Engineer: The target is an NTP pyrophosphohydrolase MazG-like domain-containing protein.

Target sequence: MDLKEIIDKQVAMDICHGFPVSFDSEAEAYAQLSKDLVGLLGEVGEFANIIKKINIKLDRPKEYELDISVAKEKLGEELADTFIYMIRLAAILEIDLEKQLIDKMQRNEARYAQLRK

Starting minibinder sequence: NKKAELFKSFLSNTYRGNREKYKKSPRALKQLDDAEAEVNAVVGSDPPRALGITISVGIKAHMTAHDDAEAAQ

A model of the two together, with the target as the first chain:
């Protein structure tokens, strides 16, 4: 399954579960963008919280109780939740997320090639 | 113009959503209030700055509210 298929499948699932990405007005679209941005920032914050707890465990392994393997699995879950929100933001804005990513990667490679010279 | 008003509404709604989400953390609410005041001062002249502040404080407020919830246990 390629990235476009993943994006399309996630959008279809969201619509099916009553989380639309198309609206009758820009005002409604931006209202939903605000709600989804709040969600995205929450998932990034939770990722950061888990990282902080892992660092506490690494610094104080005898004093702090944390299973790092379990915490890593939770990090993976938060990354997936973050990406799902990004898919929603792009869909609501009618942005081709895959194209934007590929274009950016190509621009970055050109810049890094200049740095090697 | 219409795009500028939509952007301002978008940011205002984001702060309203964040306040509801973190309403049990006075420290997080203060962070959101201080950030929104800064955003209101720059949103007309520097929209990218306004967005950056909003993103940063949303993450910070979540972390603060998490710490406050743990301390209350």
């Amino acid at each position: 399954m390629d990235l476009k298929e993943i994006i399309d499948k996630q959008v279809a699932m969201d619509i099916c579960h009553g989380f639309p990405v198309s609206f009758d007005s820009e005002a409604e679209a931006y209202a939903q963008l605000s709600k989804d941005l709040v969600g995205l920032l929450g998932e990034v914050g939770e990722f950061a919280n888990i990282i902080k707890k892992i660092n506490i465990k690494l610094d104080r392994p005898k004093e702090y109780e944390l299973d790092i393997s379990v915490a890593k699995e939770k990090l993976g879950e938060e990354l997936a939740d973050t990406f799902i929100y990004m898919i929603r933001l792009a869909a609501i804005l009618e942005i081709d997320l895959e194209k934007q990513l590929i274009d950016k990667m190509q621009r970055n490679e050109a810049r890094y090639a200049q740095l090697r010279k | 113009n219409k795009k500028a008003e939509l952007f301002k509404s978008f940011l205002s709604n984001t702060y309203r959503g964040n306040r509801e989400k973190y309403k049990k953390s006075p420290r997080a609410l203060k962070q959101l209030d201080d950030a929104e005041a800064e955003v209101n001062a720059v949103v007309g002249s520097d929209p990218p700055r306004a967005l950056g502040i909003t993103i940063s404080v949303g993450i910070k407020a979540h972390m603060t509210a998490h710490d406050d919830a743990e301390a209350a246990q």

Analyst: The structures and binding effects are all computed rather than measured, so they may be mistaken.

Engineer: The first round makes Asn13Thr and Thr14Asn in helix 1 of the starting binder, our template. Asn13 grazes target Ala31 and Ser34, while Thr14 hydrogen-bonds to Ser34 and rests against Leu37. What happens?

Analyst: The pair is predicted to weaken binding, so the template stays. The variant has no reliable placement on the target. Losing threonine's combination of hydroxyl and methyl groups may matter, but either mutation could be responsible.

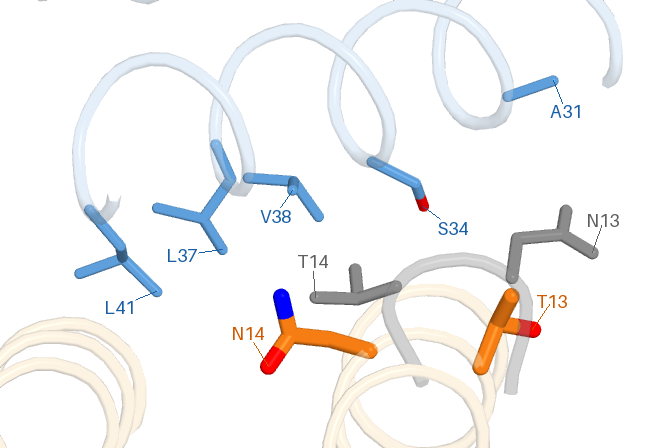
Asn13Thr and Thr14Asn near target Ala31, Ser34 and Leu37, with old side chains gray, new ones orange and target residues blue. Here and below, any dashes link polar atoms that lie close in one sampled model; the text follows the consensus of the predictions, so the two can differ.

Engineer: What about Phe10Tyr with Glu70Val? Binder Phe10 nestles against target Tyr30, Leu33, Ser34 and Leu37, and Glu70, on helix 3, forms a salt bridge with target Lys53.

Analyst: Predicted affinity is lower, and the binding geometry is uncertain. A hydroxyl may be costly in that largely nonpolar patch, and valine cannot form a salt bridge, but the two effects aren't separated.

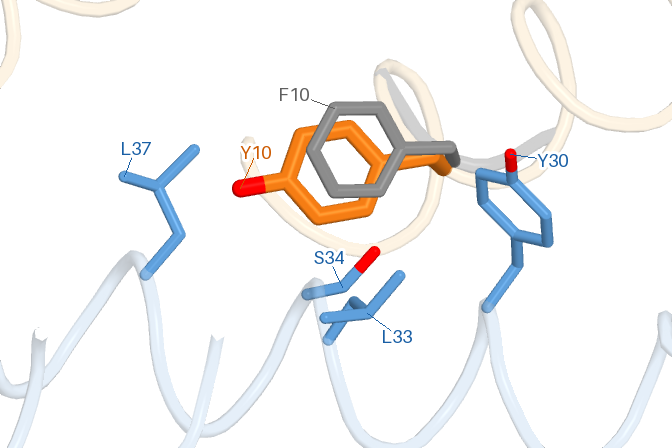
Phe10Tyr, overlaid on the template's pose, beside target Tyr30, Leu33, Ser34 and Leu37.

Engineer: Next come Thr14Val, Ile55Phe and His62Ser. Thr14 meets target Ser34 and Leu37. On binder helix 3, Ile55 touches target Leu41, while His62 lies over target Gly42 and Gly45 and hydrogen-bonds to Glu46.

Analyst: Predicted binding is essentially unchanged, and the template is kept. Val14 touches target Ser34 without the hydrogen bond, Phe55 reaches Leu37, and Ser62 hydrogen-bonds to the Gly42 backbone. Binder Met63 and His66 gain contacts while Leu6 loses target Glu26, so gains and losses may cancel.

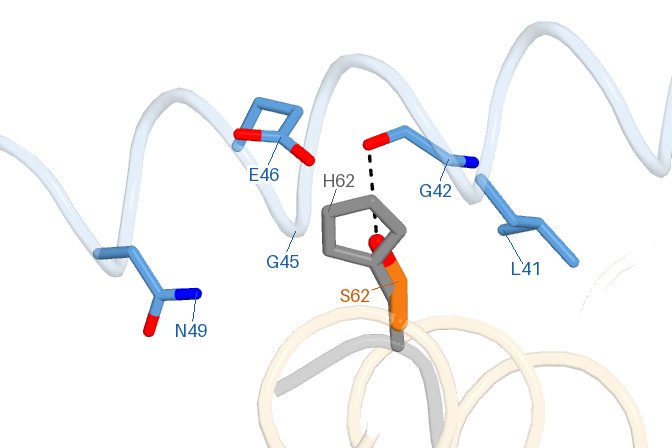
His62Ser with target Gly42, Gly45 and Glu46.

Engineer: And His62Ser alone, replacing the ring that covers those glycines and bonds to target Glu46?

Analyst: That variant is predicted to bind worse, with no dependable pose. Glycines leave a shallow stretch of helix that a ring probably covers better than serine. This suggests that Val14, Phe55 or both compensate in the previous round.

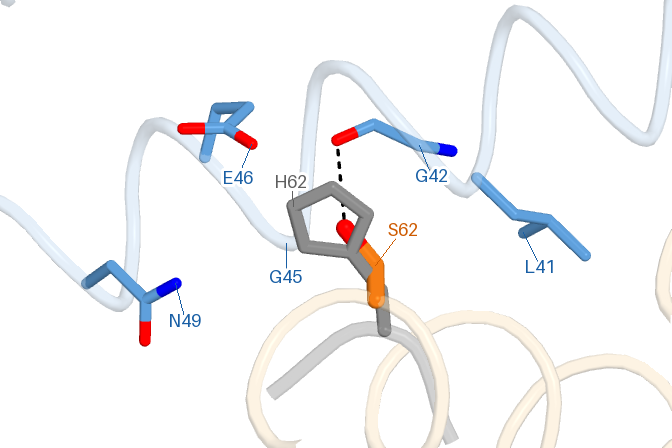
His62Ser alone, facing target Gly42, Gly45 and Glu46.

Engineer: His62Tyr puts a different ring at the same site, by target Gly42, Gly45 and Glu46. How does it fare?

Analyst: It is disfavored by the calculation, and its contacts can't be read with confidence. Tyrosine may be too long to reproduce histidine's fit and hydrogen bond.

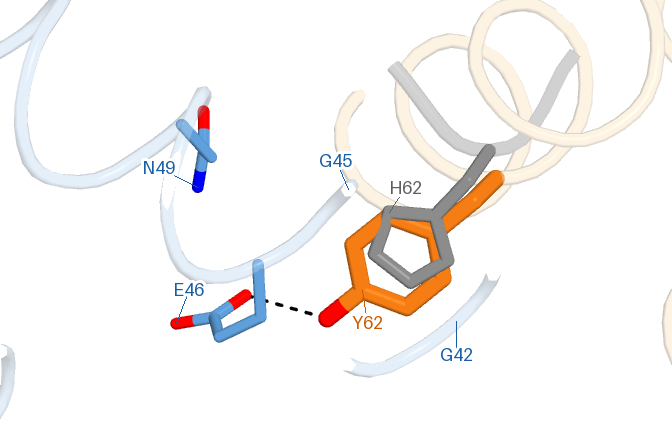
His62Tyr beside target Gly42, Gly45, Glu46 and Asn49.

Engineer: One turn along helix 3, binder His66 leans on target Asn49. What does His66Arg do?

Analyst: It is predicted to strengthen binding greatly, and this becomes the template. Arg66 keeps the Asn49 contact and adds a salt bridge to target Glu46. Its length and dependable positive charge probably outweigh any repulsion from nearby target Lys53.

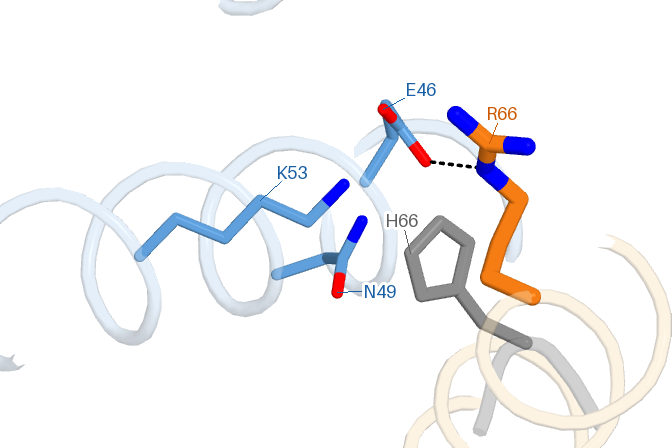
His66Arg among target Glu46, Asn49 and Lys53.

Engineer: Now take His62Ala with Arg66Asn. In this template, His62 covers the target glycines and hydrogen-bonds to both the side chain and backbone of Glu46, which also pairs with Arg66.

Analyst: Predicted affinity is far lower. Ala62 retains only target Gly42, and Asn66 only Asn49. Neither engages Glu46, a likely cause, though each mutation's share is unknown.

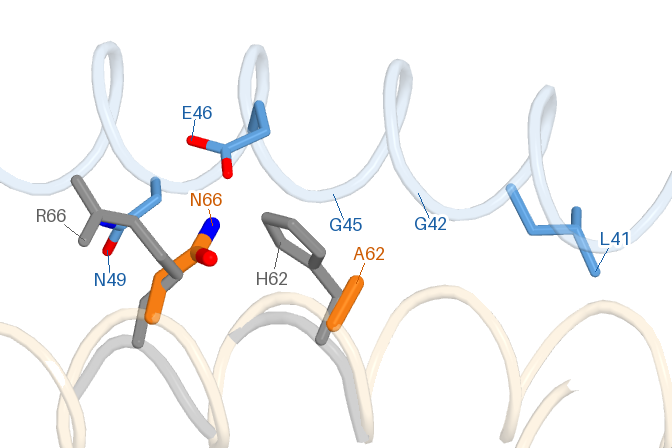
His62Ala and Arg66Asn opposite target Gly42, Gly45, Glu46 and Asn49.

Engineer: On helix 1, binder Gly17 only brushes target Val38. What comes of Gly17Leu?

Analyst: The calculation strongly disfavors it and settles on no clear binding mode. Added bulk might disturb how this particular template sits, but there are no trustworthy contacts to show that.

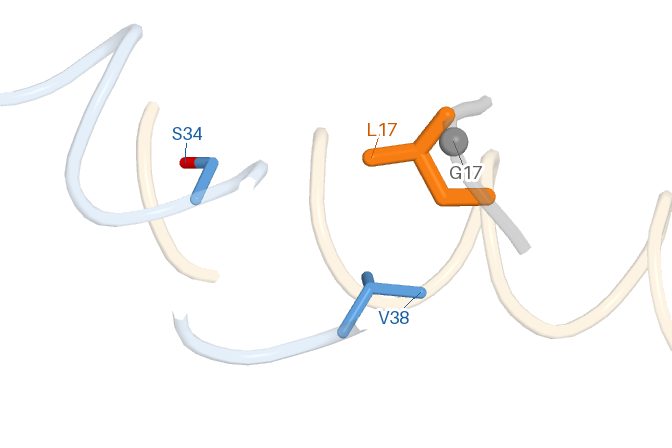
Gly17Leu near target Ser34 and Val38.

Engineer: And Lys21Ala? Binder Lys21, also on helix 1, skims target Val38, Gly39 and Gly42.

Analyst: This is predicted to bind much worse, and its placement is unresolved. Such light contacts don't explain so large a drop. Lysine's charge might help at longer range.

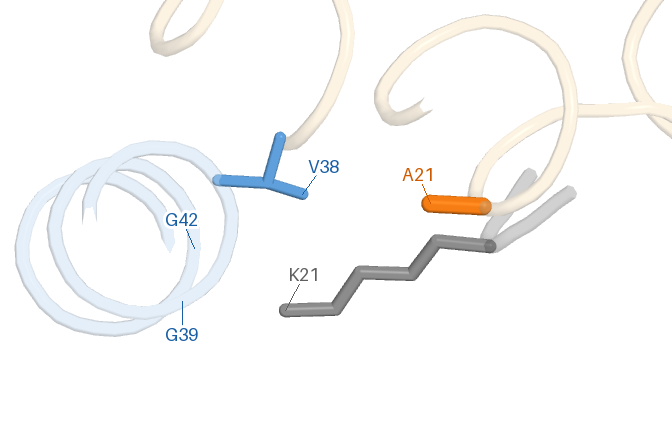
Lys21Ala alongside target Val38, Gly39 and Gly42.

Engineer: How about Gly58Leu, where binder helix 3 makes faint contact with target Leu41?

Analyst: It is far inferior by the score, with no convincing bound arrangement. Gly58 sits between binder Ile55 and His62 on the contact face, so its small size may let the helices approach closely.

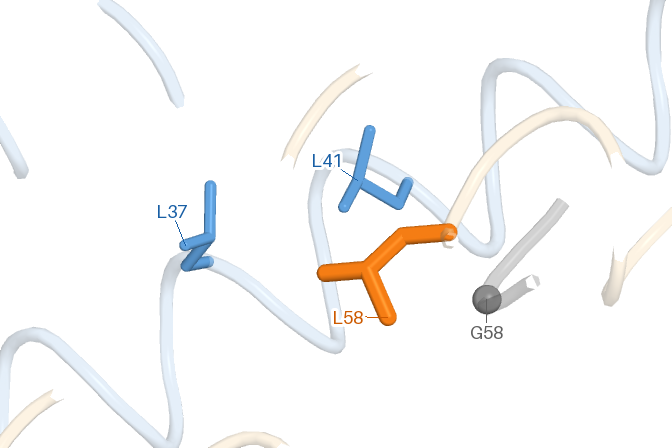
Gly58Leu next to target Leu37 and Leu41.

Engineer: This round combines Asn18Met and Arg66Glu. Asn18, on helix 1, touches target Val38, and Arg66 engages target Glu46 and Asn49.

Analyst: Together they are predicted to weaken binding sharply. Met18 still meets Val38, but Glu66 puts a negative charge beside Glu46, and binder His62 loses its backbone hydrogen bond. Repulsion in place of a salt bridge is the likeliest reason, although it isn't isolated.

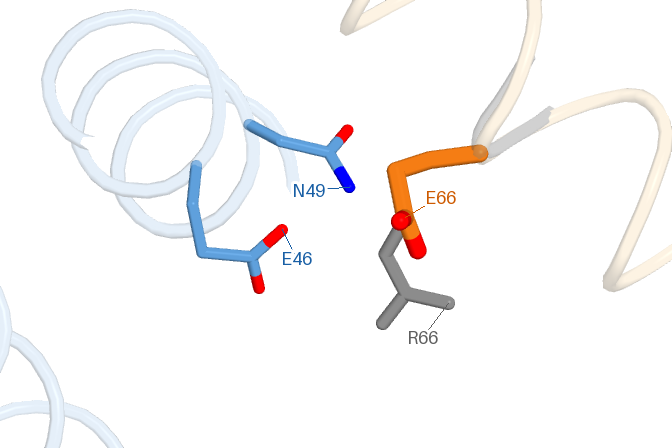
Arg66Glu with target Glu46 and Asn49.

Engineer: What of Leu6His, Phe10Gln and Ile59Tyr? On helix 1, Leu6 touches target Glu26, and Phe10 covers the patch around target Leu33. On helix 3, Ile59 contacts target Leu41 and Val44.

Analyst: Predicted affinity is much lower, and no pose is credible. All three swap nonpolar side chains for more polar ones of different shape, which plausibly disrupts packing on both helices.

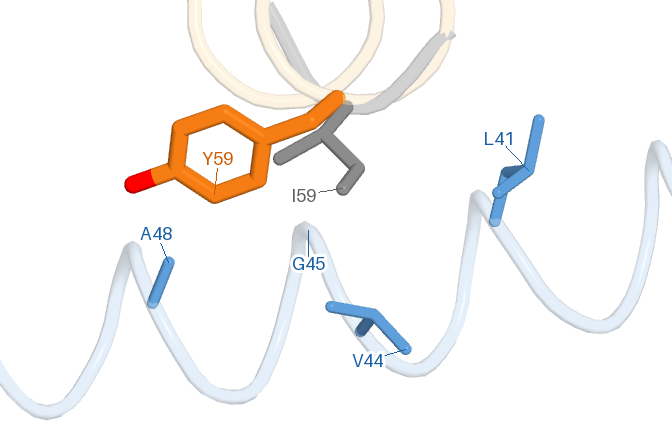
Ile59Tyr, superimposed on the template's pose, with target Leu41, Val44, Gly45 and Ala48.

Engineer: Consider Gly17Glu, His62Glu and Arg66Ser. Gly17 hardly reaches target Val38, while His62 and Arg66 both hold target Glu46.

Analyst: The combination is inferior by the score. Glu17 lies against target Ser34, Lys35 and Val38, and Ser66 hydrogen-bonds to Asn49. However, the salt bridge is gone, and Glu62 brings a like charge close to Glu46. Those costs seem to exceed the gains.

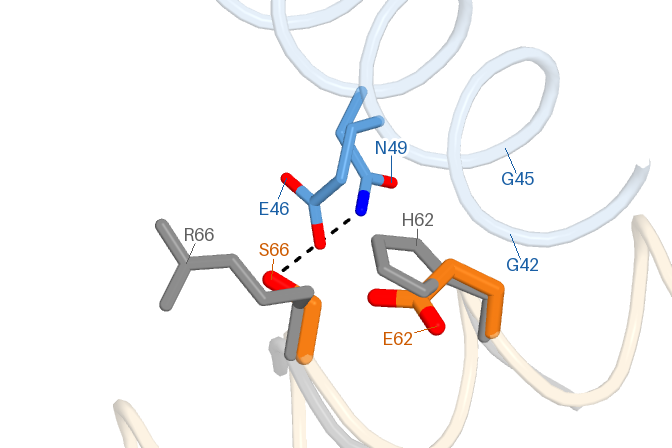
His62Glu and Arg66Ser across from target Gly42, Gly45, Glu46 and Asn49.

Engineer: What does Arg66Lys do by itself? The arginine pairs with target Glu46 and touches Asn49.

Analyst: It is predicted to bind far worse, so the template keeps arginine. Lys66 preserves the salt bridge but loses Asn49. Arginine's broad, flat end may fit better here, though that hardly accounts for the size of the change.

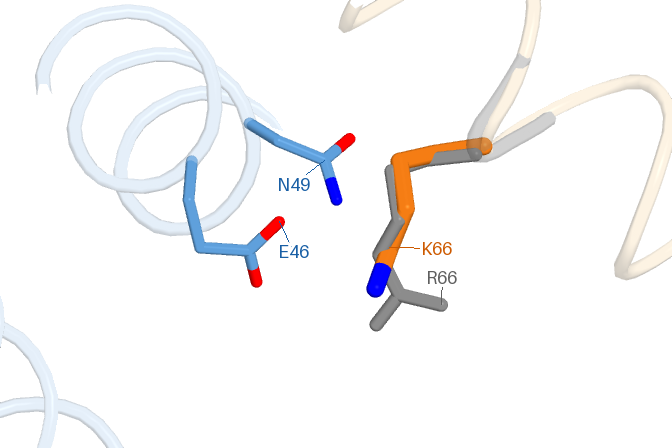
Arg66Lys beside target Glu46 and Asn49.

Engineer: Now Arg66Lys comes with Lys2Ser and Asn18Met. Arg66 has those same partners, Lys2 on helix 1 has no lasting target contact, and Asn18 touches target Val38.

Analyst: This set is favored by the calculation and becomes the template. Ser2 makes no steady contact, Met18 rests on Val38, and Lys66 pairs with Glu46, while binder His62 loses its backbone hydrogen bond. Methionine may suit the nonpolar valine better than asparagine does. Still, it isn't tested alone, and the contacts don't explain the reversal from Arg66Lys by itself.

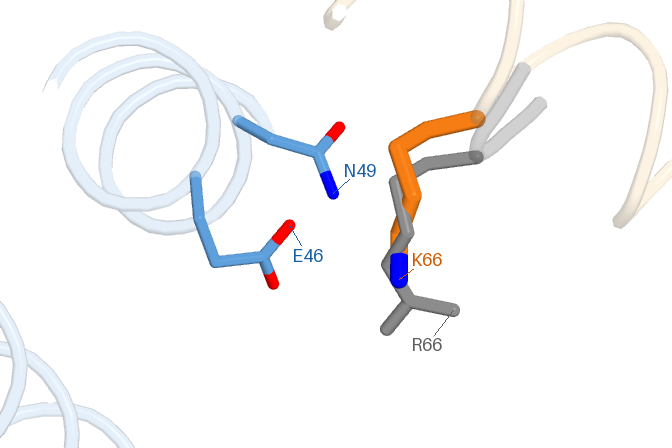
Arg66Lys in the combined variant, with target Glu46 and Asn49.

Engineer: What about Ser2Lys with Gly17Leu? Binder Ser2 has no regular partner, and Gly17 just grazes target Val38.

Analyst: Predicted affinity is higher, and both mutations enter the template. Lys2 stays unengaged, while Leu17 settles against target Ser34 and Lys35. Binder Asn13 gains target Ser34 and Met63 gains Gly45, though Thr14 loses Leu37. The added packing probably helps. Yet Gly17Leu is strongly disfavored on the earlier template, so its effect seems to depend on its surroundings, perhaps binder Met18 or Lys66.

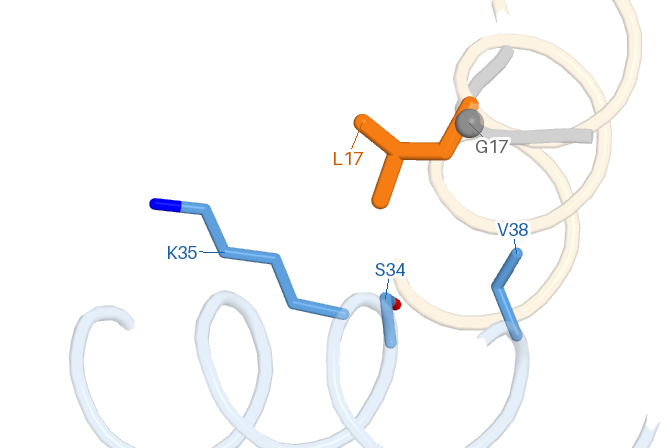
Gly17Leu with target Ser34, Lys35 and Val38.

Engineer: And Ile59Val? In this template, binder Ile59 contacts target Val44.

Analyst: It is about level by the score, so Ile59 stays. Val59 still reaches Val44, which may be why the shorter side chain is tolerated, although binder His62 loses its packing against target Glu46.

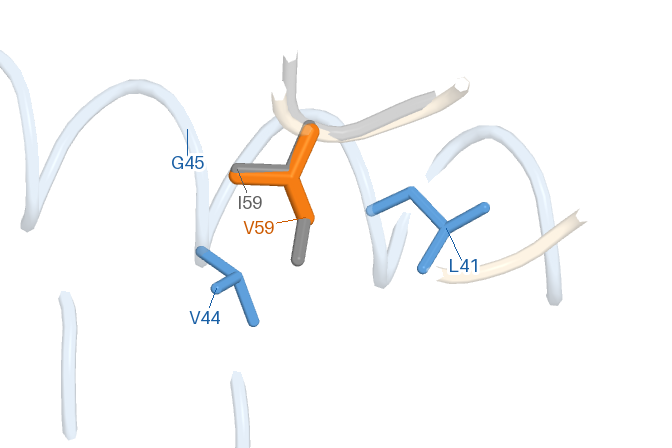
Ile59Val near target Leu41, Val44 and Gly45.

Engineer: Which design ranks highest overall?

Analyst: The one carrying Gly17Leu, Asn18Met and His66Lys relative to the start. It is predicted to bind far better than the starting design, with a confidently modelled interface.

Final sequence: NKKAELFKSFLSNTYRLMREKYKKSPRALKQLDDAEAEVNAVVGSDPPRALGITISVGIKAHMTAKDDAEAAQ

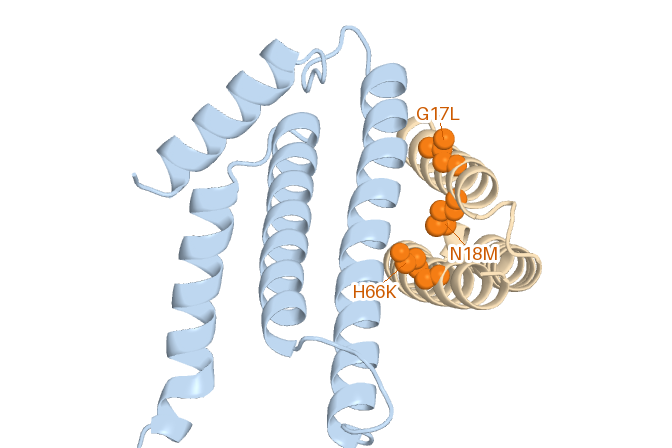
The final complex, with the target pale blue, the binder pale orange and side chains that differ from the start as orange spheres.

Engineer: What does this target want from a binder?

Analyst: The predictions favor two helices laying nonpolar side chains along its helical surface. On helix 1, Phe10 covers target Tyr30, Leu33 and Leu37, and Thr14 hydrogen-bonds to Ser34. Binder Leu17 and Met18, favored in combination, extend the packing over target Ser34, Lys35 and Val38. On helix 3, Ile55, isoleucine or valine at 59, and Met63 meet target Leu41, Val44 and Ala48 respectively.

Target Glu46 appears to be the polar anchor. The calculation favors His62, which bonds to it while covering the neighboring glycines, and a long, positive side chain at binder position 66. That means arginine when changed alone, with lysine favored only alongside other mutations. Binder Asp67 and Glu70 add salt bridges to target Lys52 and Lys53.

The predictions argue against serine or tyrosine alone at binder position 62, leucine at 58 and alanine at 21. Combined mutations also caution against acidic residues facing Glu46 and polar replacements in the nonpolar patch. Positions 17 and 66 show that a mutation disfavored on one template can still belong to a design predicted to bind better.